User: My starting design is a 76-residue minibinder against the Zn-ribbon domain-containing OB-fold protein from Halomicroarcula marina.

Target: MSPDQDQRRGHDAFLDAVDADDAFYVECSNGHGSLPPRRACPHCGDQQLAERSLPETGRVQAHTVVHVPTEEFAGRAPYVTAIADFGPVTLTGLVVDSRAEDVENGMTVAVDTDETPEGDTSALVFVPR

Starting design: VRAYREDGRLVLEITDKNGNTVRFYVDGPITAAIAFLNGRLYEFLVKRLDDGTYLLTMRRQFDDREWTVRVREEDN

In silico complex, binder last:
Amino acid sequence: MSPDQDQRRGHDAFLDAVDADDAFYVECSNGHGSLPPRRACPHCGDQQLAERSLPETGRVQAHTVVHVPTEEFAGRAPYVTAIADFGPVTLTGLVVDSRAEDVENGMTVAVDTDETPEGDTSALVFVPR
Amino acid sequence: VRAYREDGRLVLEITDKNGNTVRFYVDGPITAAIAFLNGRLYEFLVKRLDDGTYLLTMRRQFDDREWTVRVREEDN
């Protein structure tokens, strides 16, 4: 089918979609959700992939405090990263708008973007709800 | 990539090709971290396997390329 599959690949495409309140994930014809978009489903190898809307909230499954980042991220340390379950996919992002000690597994979060301090790169963040 | 104990906690240490390192604690069966390596933002996902080793997946966030390596805790 589509010659435009490359439009939805890579770091910026998903983060741009989040910033526009149009976050998506990719679903294969066997119903497996994934991110980032690949040539084939990482679960079953199916090559028929379609975009689906990402659920608006997810729940934190696990979190880690990063105390010793690389030098490029030193201005943010300590910071919290989390794995959040959005149902069809699990995402990894930074937890913002919360003290590190207040982050708990089971928290409800929504996706957003934030700029990294070192580059023109955006990061996926989780905002408590 | 190295895995070792520090004060009883498992530490995963990742060094890029420029010598930059990030360290984070691995607690429980799944741990994730985000760090800036090689001038880019990377996700690290660590899963504890049934044989006591760890599966580390590394990728630039939302990139379709990823690298997976099995990591064994160092003897200390």

How does it sit?

Expert: The structures and outcomes here all come from a structural model, so they are plausible predictions that remain unmeasured. The binder's third and fourth strands lie against the target's strands. Binder R23, A32 and I34 hydrogen-bond through their backbones to target V68, T81 and Y79, respectively. In a binder loop, F62 rests on target F14, L15 and L124, while E66 forms a salt bridge with target R38.

User: The first round edits the binder with D27→N/I34→L/D75→P. Neither aspartate has a steady contact, and I34 lies on target T81 and T92 through L94. Is this an improvement or a regression?

Expert: A predicted improvement, so it becomes the parent, the design that further edits build on. N27 hydrogen-bonds to the target's H63 backbone, L34 keeps the bond to target Y79, and P75 stays free. Binder F24 also settles on target T64 and V66, and R23's backbone bond shifts to target H67. The new amide may help anchor the strand, though no edit is isolated.

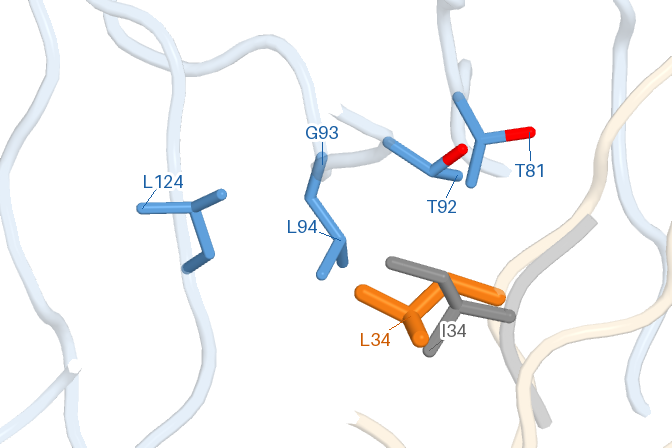
I34→L near target T81, T92, G93 and L94, with the old side chain gray, the new one orange and target residues blue. Throughout, dashed lines are the polar contacts of just the one model drawn; only those that persist from model to model count as bonds in the text.

User: What happens to affinity with Y25→S/A32→M/A33→H/F62→S? Y25 contacts target T64 and V65, A32 meets target T81, I83 and T92, A33 grazes the same strands, and F62 touches target H11, F14 and P36.

Expert: Predicted affinity falls sharply, and no reliable pose emerges. Bulk at the alanines may crowd the interface, while the serines give up aromatic packing.

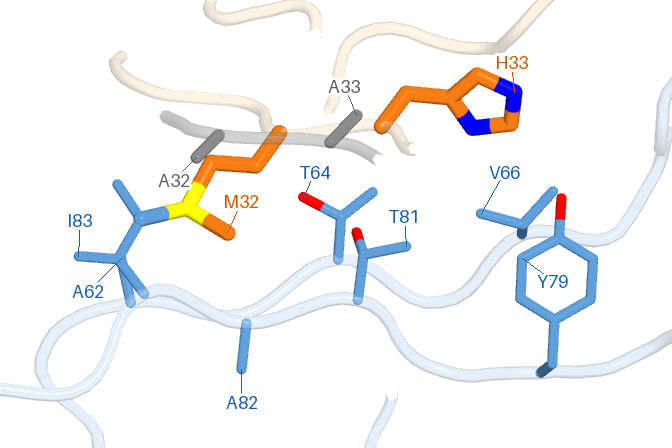
A32→M/A33→H near target T64, V66, T81 and I83.

User: N20 has no lasting contact. Would N20→R mature affinity?

Expert: No, predicted affinity stays about flat, and the parent stands. R20 forms a salt bridge with target E72, perhaps too exposed to water to add much.

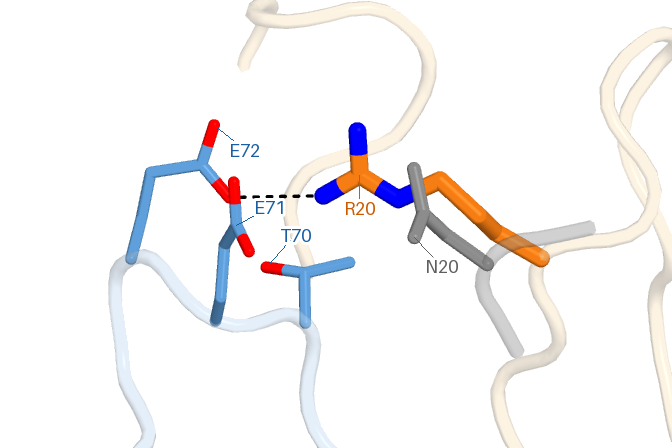
N20→R near target T70, E71 and E72.

User: N27→D/L34→I/F36→Y changes the residues bonded to target H63 and Y79, plus a ring resting on target F73 and T116. Improvement or regression?

Expert: A predicted regression, with no dependable pose. Losing the N27 bond could matter, but the edits cannot be separated here.

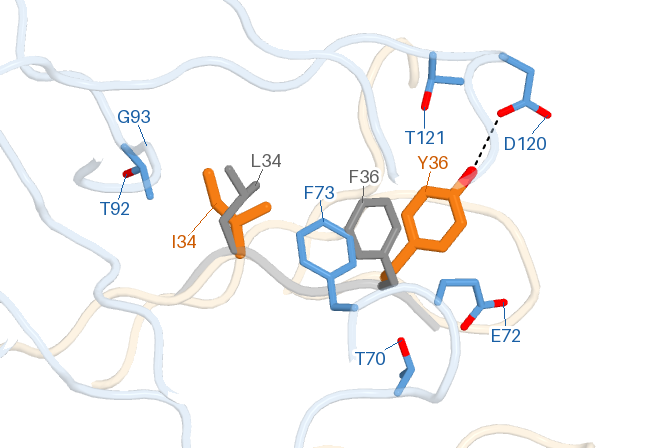
L34→I/F36→Y near target E72, F73, T92 and G93.

User: N27→D/L34→I/D63→E joins those same reversions to an edit at D63, which grazes target R38. What happens to affinity?

Expert: It is predicted to fall. D27 loses target H63, I34 keeps its backbone bond, and E63 only brushes target P36 and R38. Binder R23 also loses its bond to target H67. This suggests that N27, L34 or both help seat the third strand.

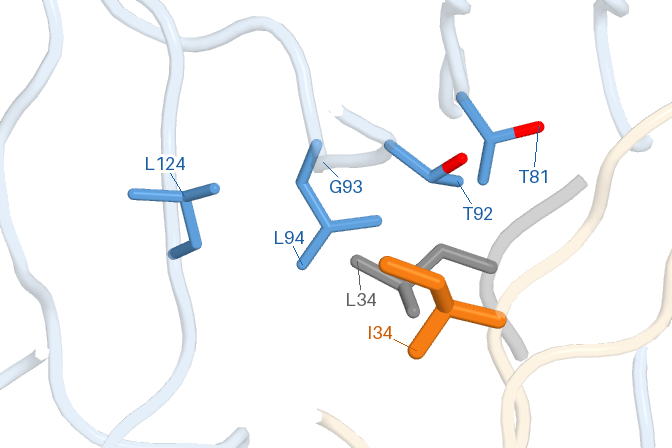
L34→I near target T81, T92, G93 and L94.

User: Would Y25→H/E43→S/E66→T mature affinity? Y25 contacts target T64 and V65, E43 hydrogen-bonds to target T92, and E66 now has no steady partner.

Expert: No, it greatly erodes predicted affinity, leaving the pose uncertain. Serine may be too short to reach target T92.

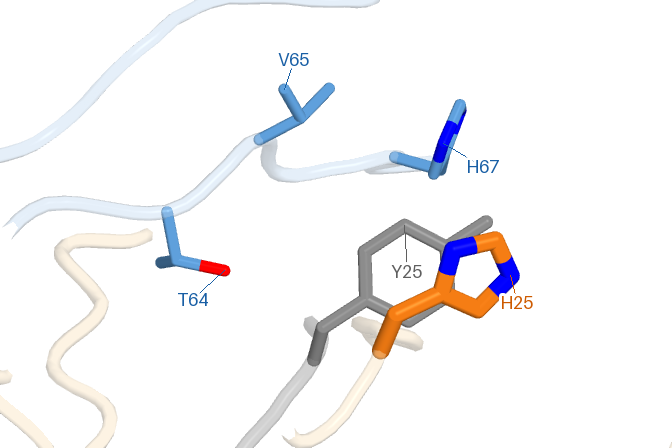
Y25→H near target T64, V65 and H67.

User: Is F36→Y alone, at the ring touching target F73 and T116, an improvement or a regression?

Expert: A regression in the model, with no trustworthy pose. The only difference is a hydroxyl, which may fit poorly or lack a partner there.

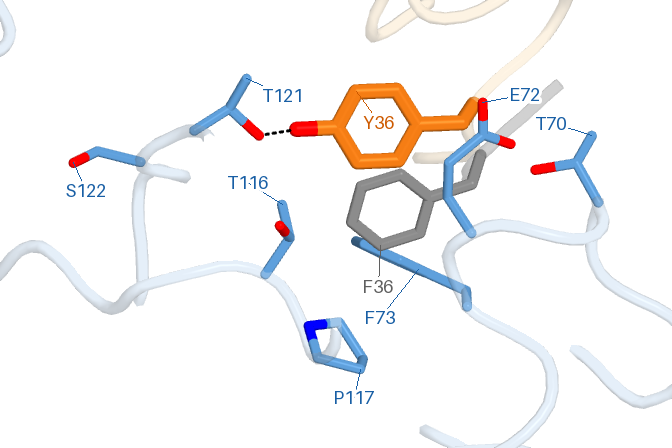
F36→Y near target E72, F73 and T116.

User: What does F24→D/A33→L/E43→D do to affinity? F24 covers target T64 and V66, A33 skims them, and E43 bonds to target T92.

Expert: Computed affinity drops steeply, and the binder has no clear placement. Charge on a largely nonpolar patch, crowding at 33 and a shorter reach at 43 could each contribute.

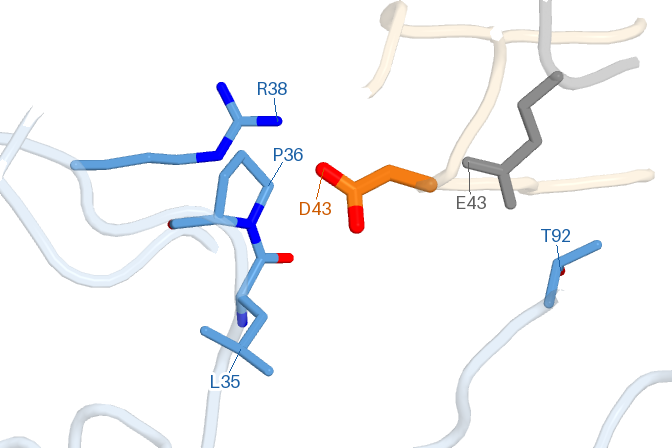
E43→D near target L35, P36, R38 and T92, with the designs superimposed.

User: Would V11→W/D63→E/D64→E be affinity-maturing? V11 has no steady contact, and both aspartates graze target R38.

Expert: Yes, it matures predicted affinity and becomes the parent. W11 lies against target H67 and E64 against target R38, while E63 makes only glancing contacts. Longer side chains probably help by reaching the edges of the site.

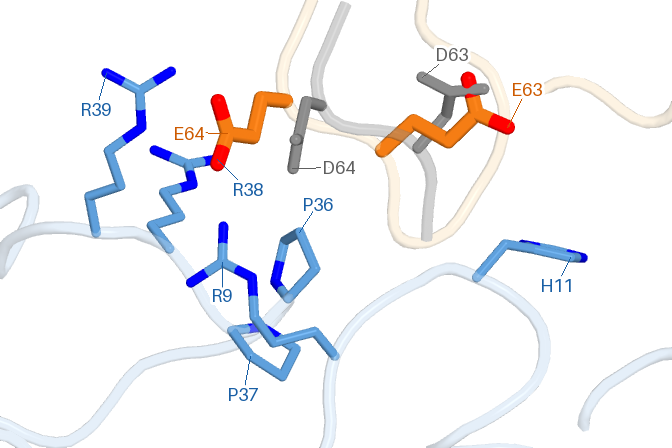
D63→E/D64→E near target H11, P36 and R38.

User: Is R23→Q/F24→I/E64→R an improvement or a regression? R23 touches target H67 and pairs with its backbone, F24 covers target T64 and V66, and E64 meets target R38.

Expert: A large predicted regression. Q23 keeps the backbone bond but loses the packing, and I24 scarcely reaches its patch. R64 still meets target R38, now with like charge. Thinner packing and repulsion are both plausible causes.

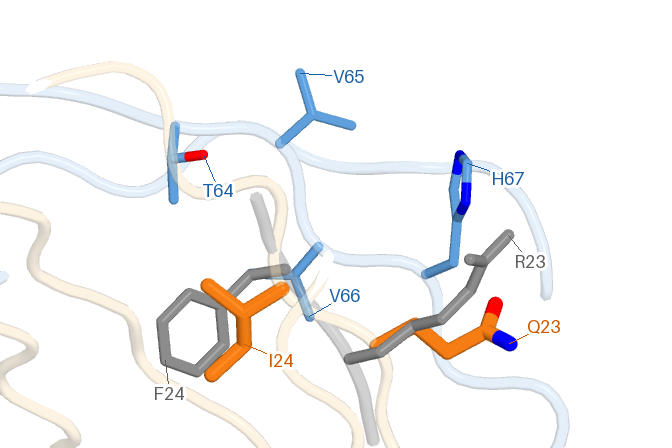
R23→Q/F24→I near target T64 through H67.

User: What happens to affinity with Y25→W/T31→S/A33→Q? Y25 and T31 both rest on target T64, which A33 brushes.

Expert: Predicted affinity falls a long way, with no settled pose. Tryptophan or glutamine may not fit, and serine removes a methyl group that may aid packing.

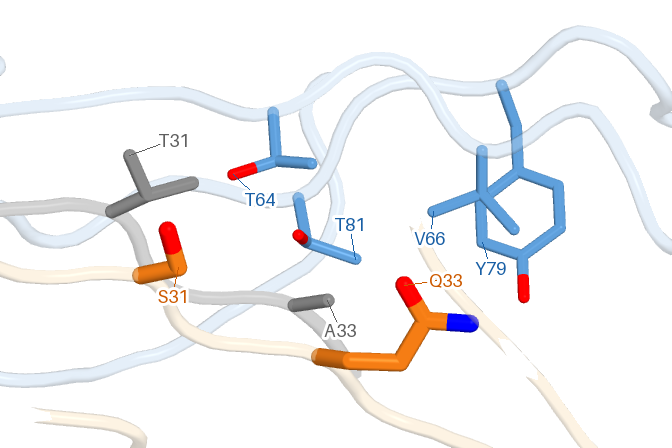
T31→S/A33→Q near target T64, V66, Y79 and T81.

User: Would T21→V/Y25→H/L34→W/E43→Q mature affinity? T21 grazes target V68 and P69, Y25 contacts target T64 and V65, L34 covers target T92 through L94, and E43 bonds to target T92.

Expert: No, modelled affinity erodes badly, and the pose is unresolved. Tryptophan may overfill the space at 34, though any of these edits could share the blame.

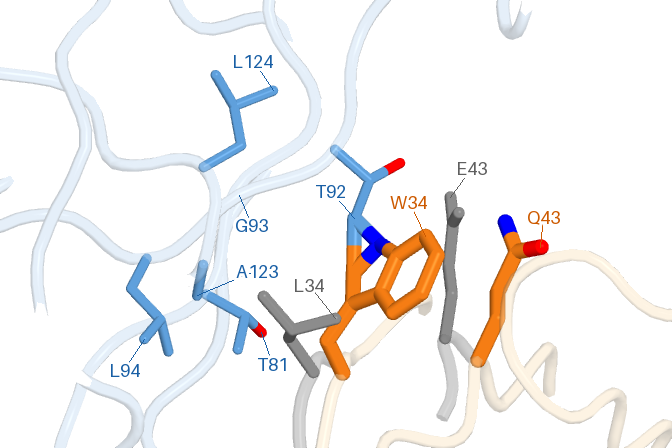
L34→W/E43→Q near target T92, G93 and L94.

User: N20→R/A33→H/E43→S changes a free asparagine, the alanine skimming the target's strands and the partner of target T92. Improvement or regression?

Expert: A large predicted regression, without a reliable pose. Since N20→R alone is neutral in an earlier parent, suspicion falls on 33 and 43.

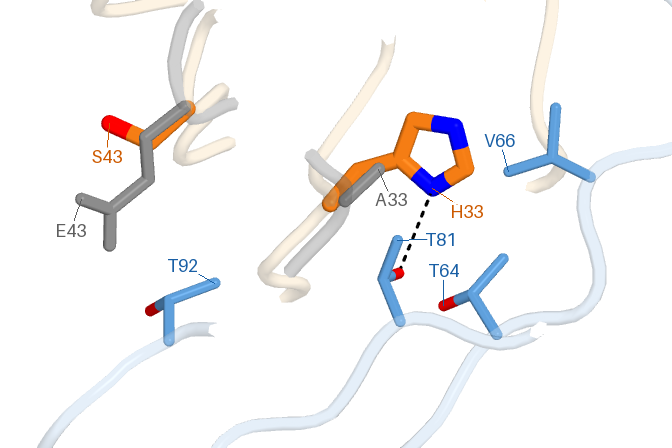
A33→H/E43→S near target T64, V66, T81 and T92.

User: How does affinity respond to A33→S/A35→L/E43→D? Both alanines lightly touch target V66, and E43 holds target T92.

Expert: It is expected to fall sharply, and no convincing pose appears. The fourth strand may have little room for larger side chains, or aspartate may fall short of target T92.

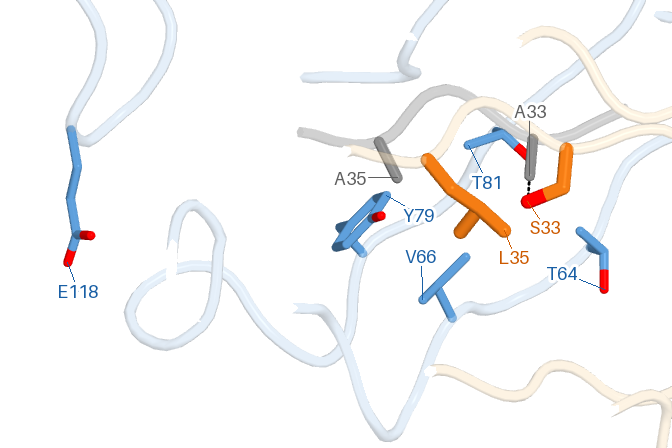
A33→S/A35→L near target V66, Y79 and T81.

User: F62 now sits on target H11, F14, L15 and L124. Would F62→I mature affinity?

Expert: Yes, it matures predicted affinity and gives the new parent. I62 touches target H11 and D12, and binder Q61 trades its bond to target T92 for one to H11. Binder E64 loses target R38. With contacts both lost and gained, they do not clearly explain the result.

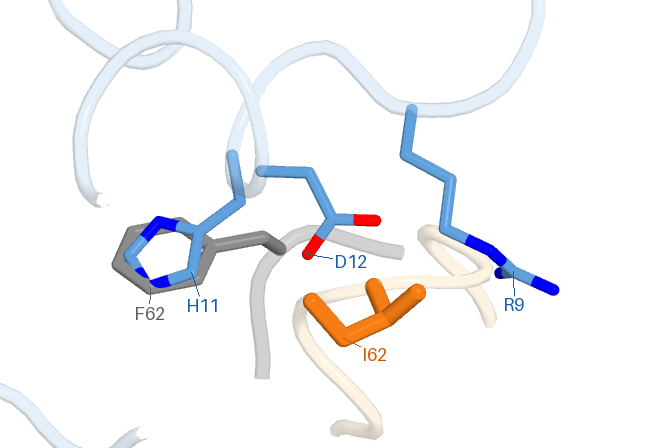
F62→I near target R9, H11 and D12, with the designs superimposed.

User: Is A33→P/F36→V/I62→L an improvement or a regression? A33 grazes target V66 and T81, F36 meets target E72, F73 and T116, and I62 touches target H11 and D12.

Expert: A large computed regression, with the placement in doubt. Proline lacks a backbone NH and may disrupt the strand, while valine offers less surface than the ring.

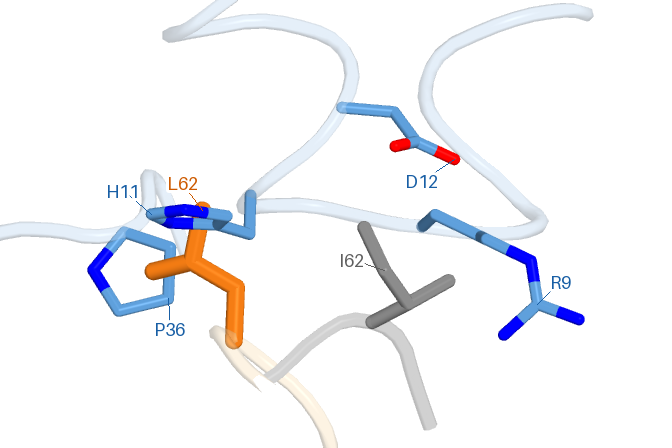
I62→L near target H11, D12 and P36, with the designs superimposed.

User: What happens to affinity with A3→I/G28→S/F36→K/I62→F? A3 and G28 have no steady contacts, and F36 and I62 sit as just described.

Expert: Predicted affinity rises, making this the parent. K36 forms a salt bridge with target D120, bonds to target T121 and lies along target E118. F62 nestles among target H11, F14, L35 and L91, and binder Q61 returns to target T92. S28 brushes target A62, and I3 stays free. Lysine plausibly suits this acidic loop, but its effect is not isolated.

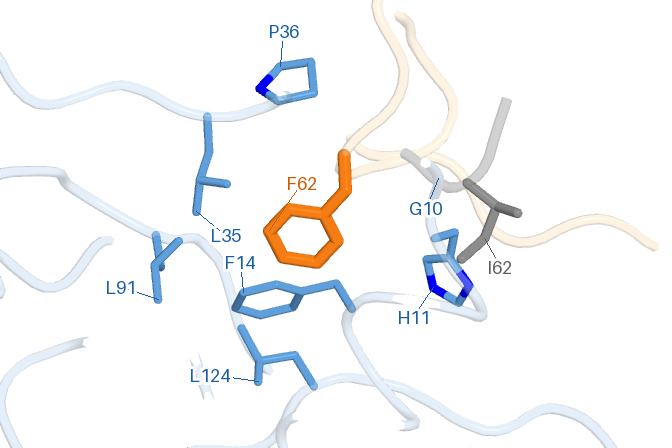
I62→F near target H11, F14, L35 and L91, with the designs superimposed.

User: Would V22→L/L34→F/R60→I mature affinity? V22 touches target V68, L34 covers target T92 through L94, and R60 has a hydrogen bond to target H11 and a salt bridge to target D12.

Expert: No, it severely erodes predicted affinity. I60 loses both partners, and L22 makes only faint contacts. F34 keeps its backbone bond and reaches target A123, but binder Y25 loses target V65. The lost polar contacts or a shift in the strands may be responsible.

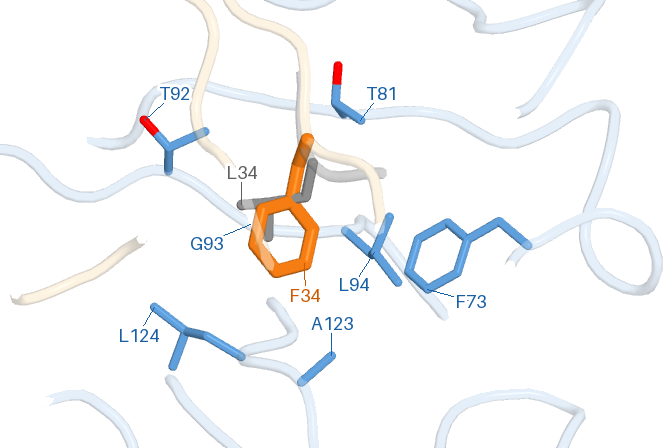
L34→F near target T81, G93, L94 and A123.

User: Is R23→L/Y25→E/L37→Y an improvement or a regression? R23 pairs with the backbone of target H67, Y25 bonds to target T64 and V65, and L37 has no stable partner.

Expert: A predicted improvement, and it is carried forward. L23 keeps the backbone bond and adds packing against target H67, which may be the benefit. E25 retains only the bond to target T64, Y37 stays free, and binder K36 loses target T121, so the contacts explain the gain only partly.

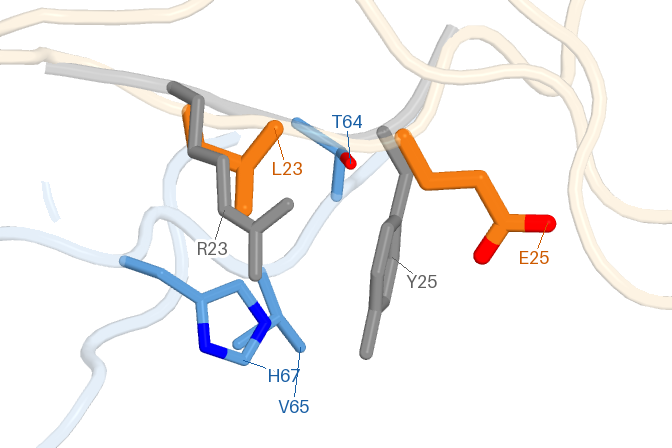
R23→L/Y25→E near target T64, V65 and H67.

User: Which design is best overall?

Expert: That last variant, which has a confidently modelled interface and is predicted to bind far better than the start.

Final design: VRIYREDGRLWLEITDKNGNTVLFEVNSPITAALAKYNGRLYEFLVKRLDDGTYLLTMRRQFEEREWTVRVREEPN

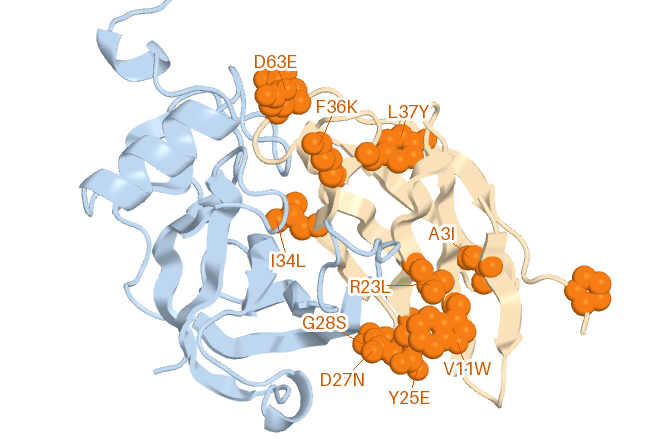
The final complex, with the target pale blue, the binder pale orange and side chains that differ from the start as orange spheres.

User: What does this target want from a binder?

Expert: The predictions favor close-fitting strands, with binder positions 23, 25, 32 and 34 bonding through their backbones to target H67, T64, T81 and Y79. Around these, they favor hydrophobic side chains: W11 and L23 on target H67, F24 on target T64 and V66, and L34 on target G93 and L94. Position 62 takes a hydrophobe beside target H11. The final design has phenylalanine, although isoleucine does better in the only direct comparison. Position 25 need not be aromatic.

The favored polar contacts are binder N27 with target H63, binder E43 and Q61 with target T92, and binder K36 with target D120. Binder R60 stays beside target H11, and E64 beside target R38.

The predictions argue against tyrosine at 36. They also disfavor replacing A33, E43 or F24, or putting an aromatic ring at 34, though those warnings rest on combined edits.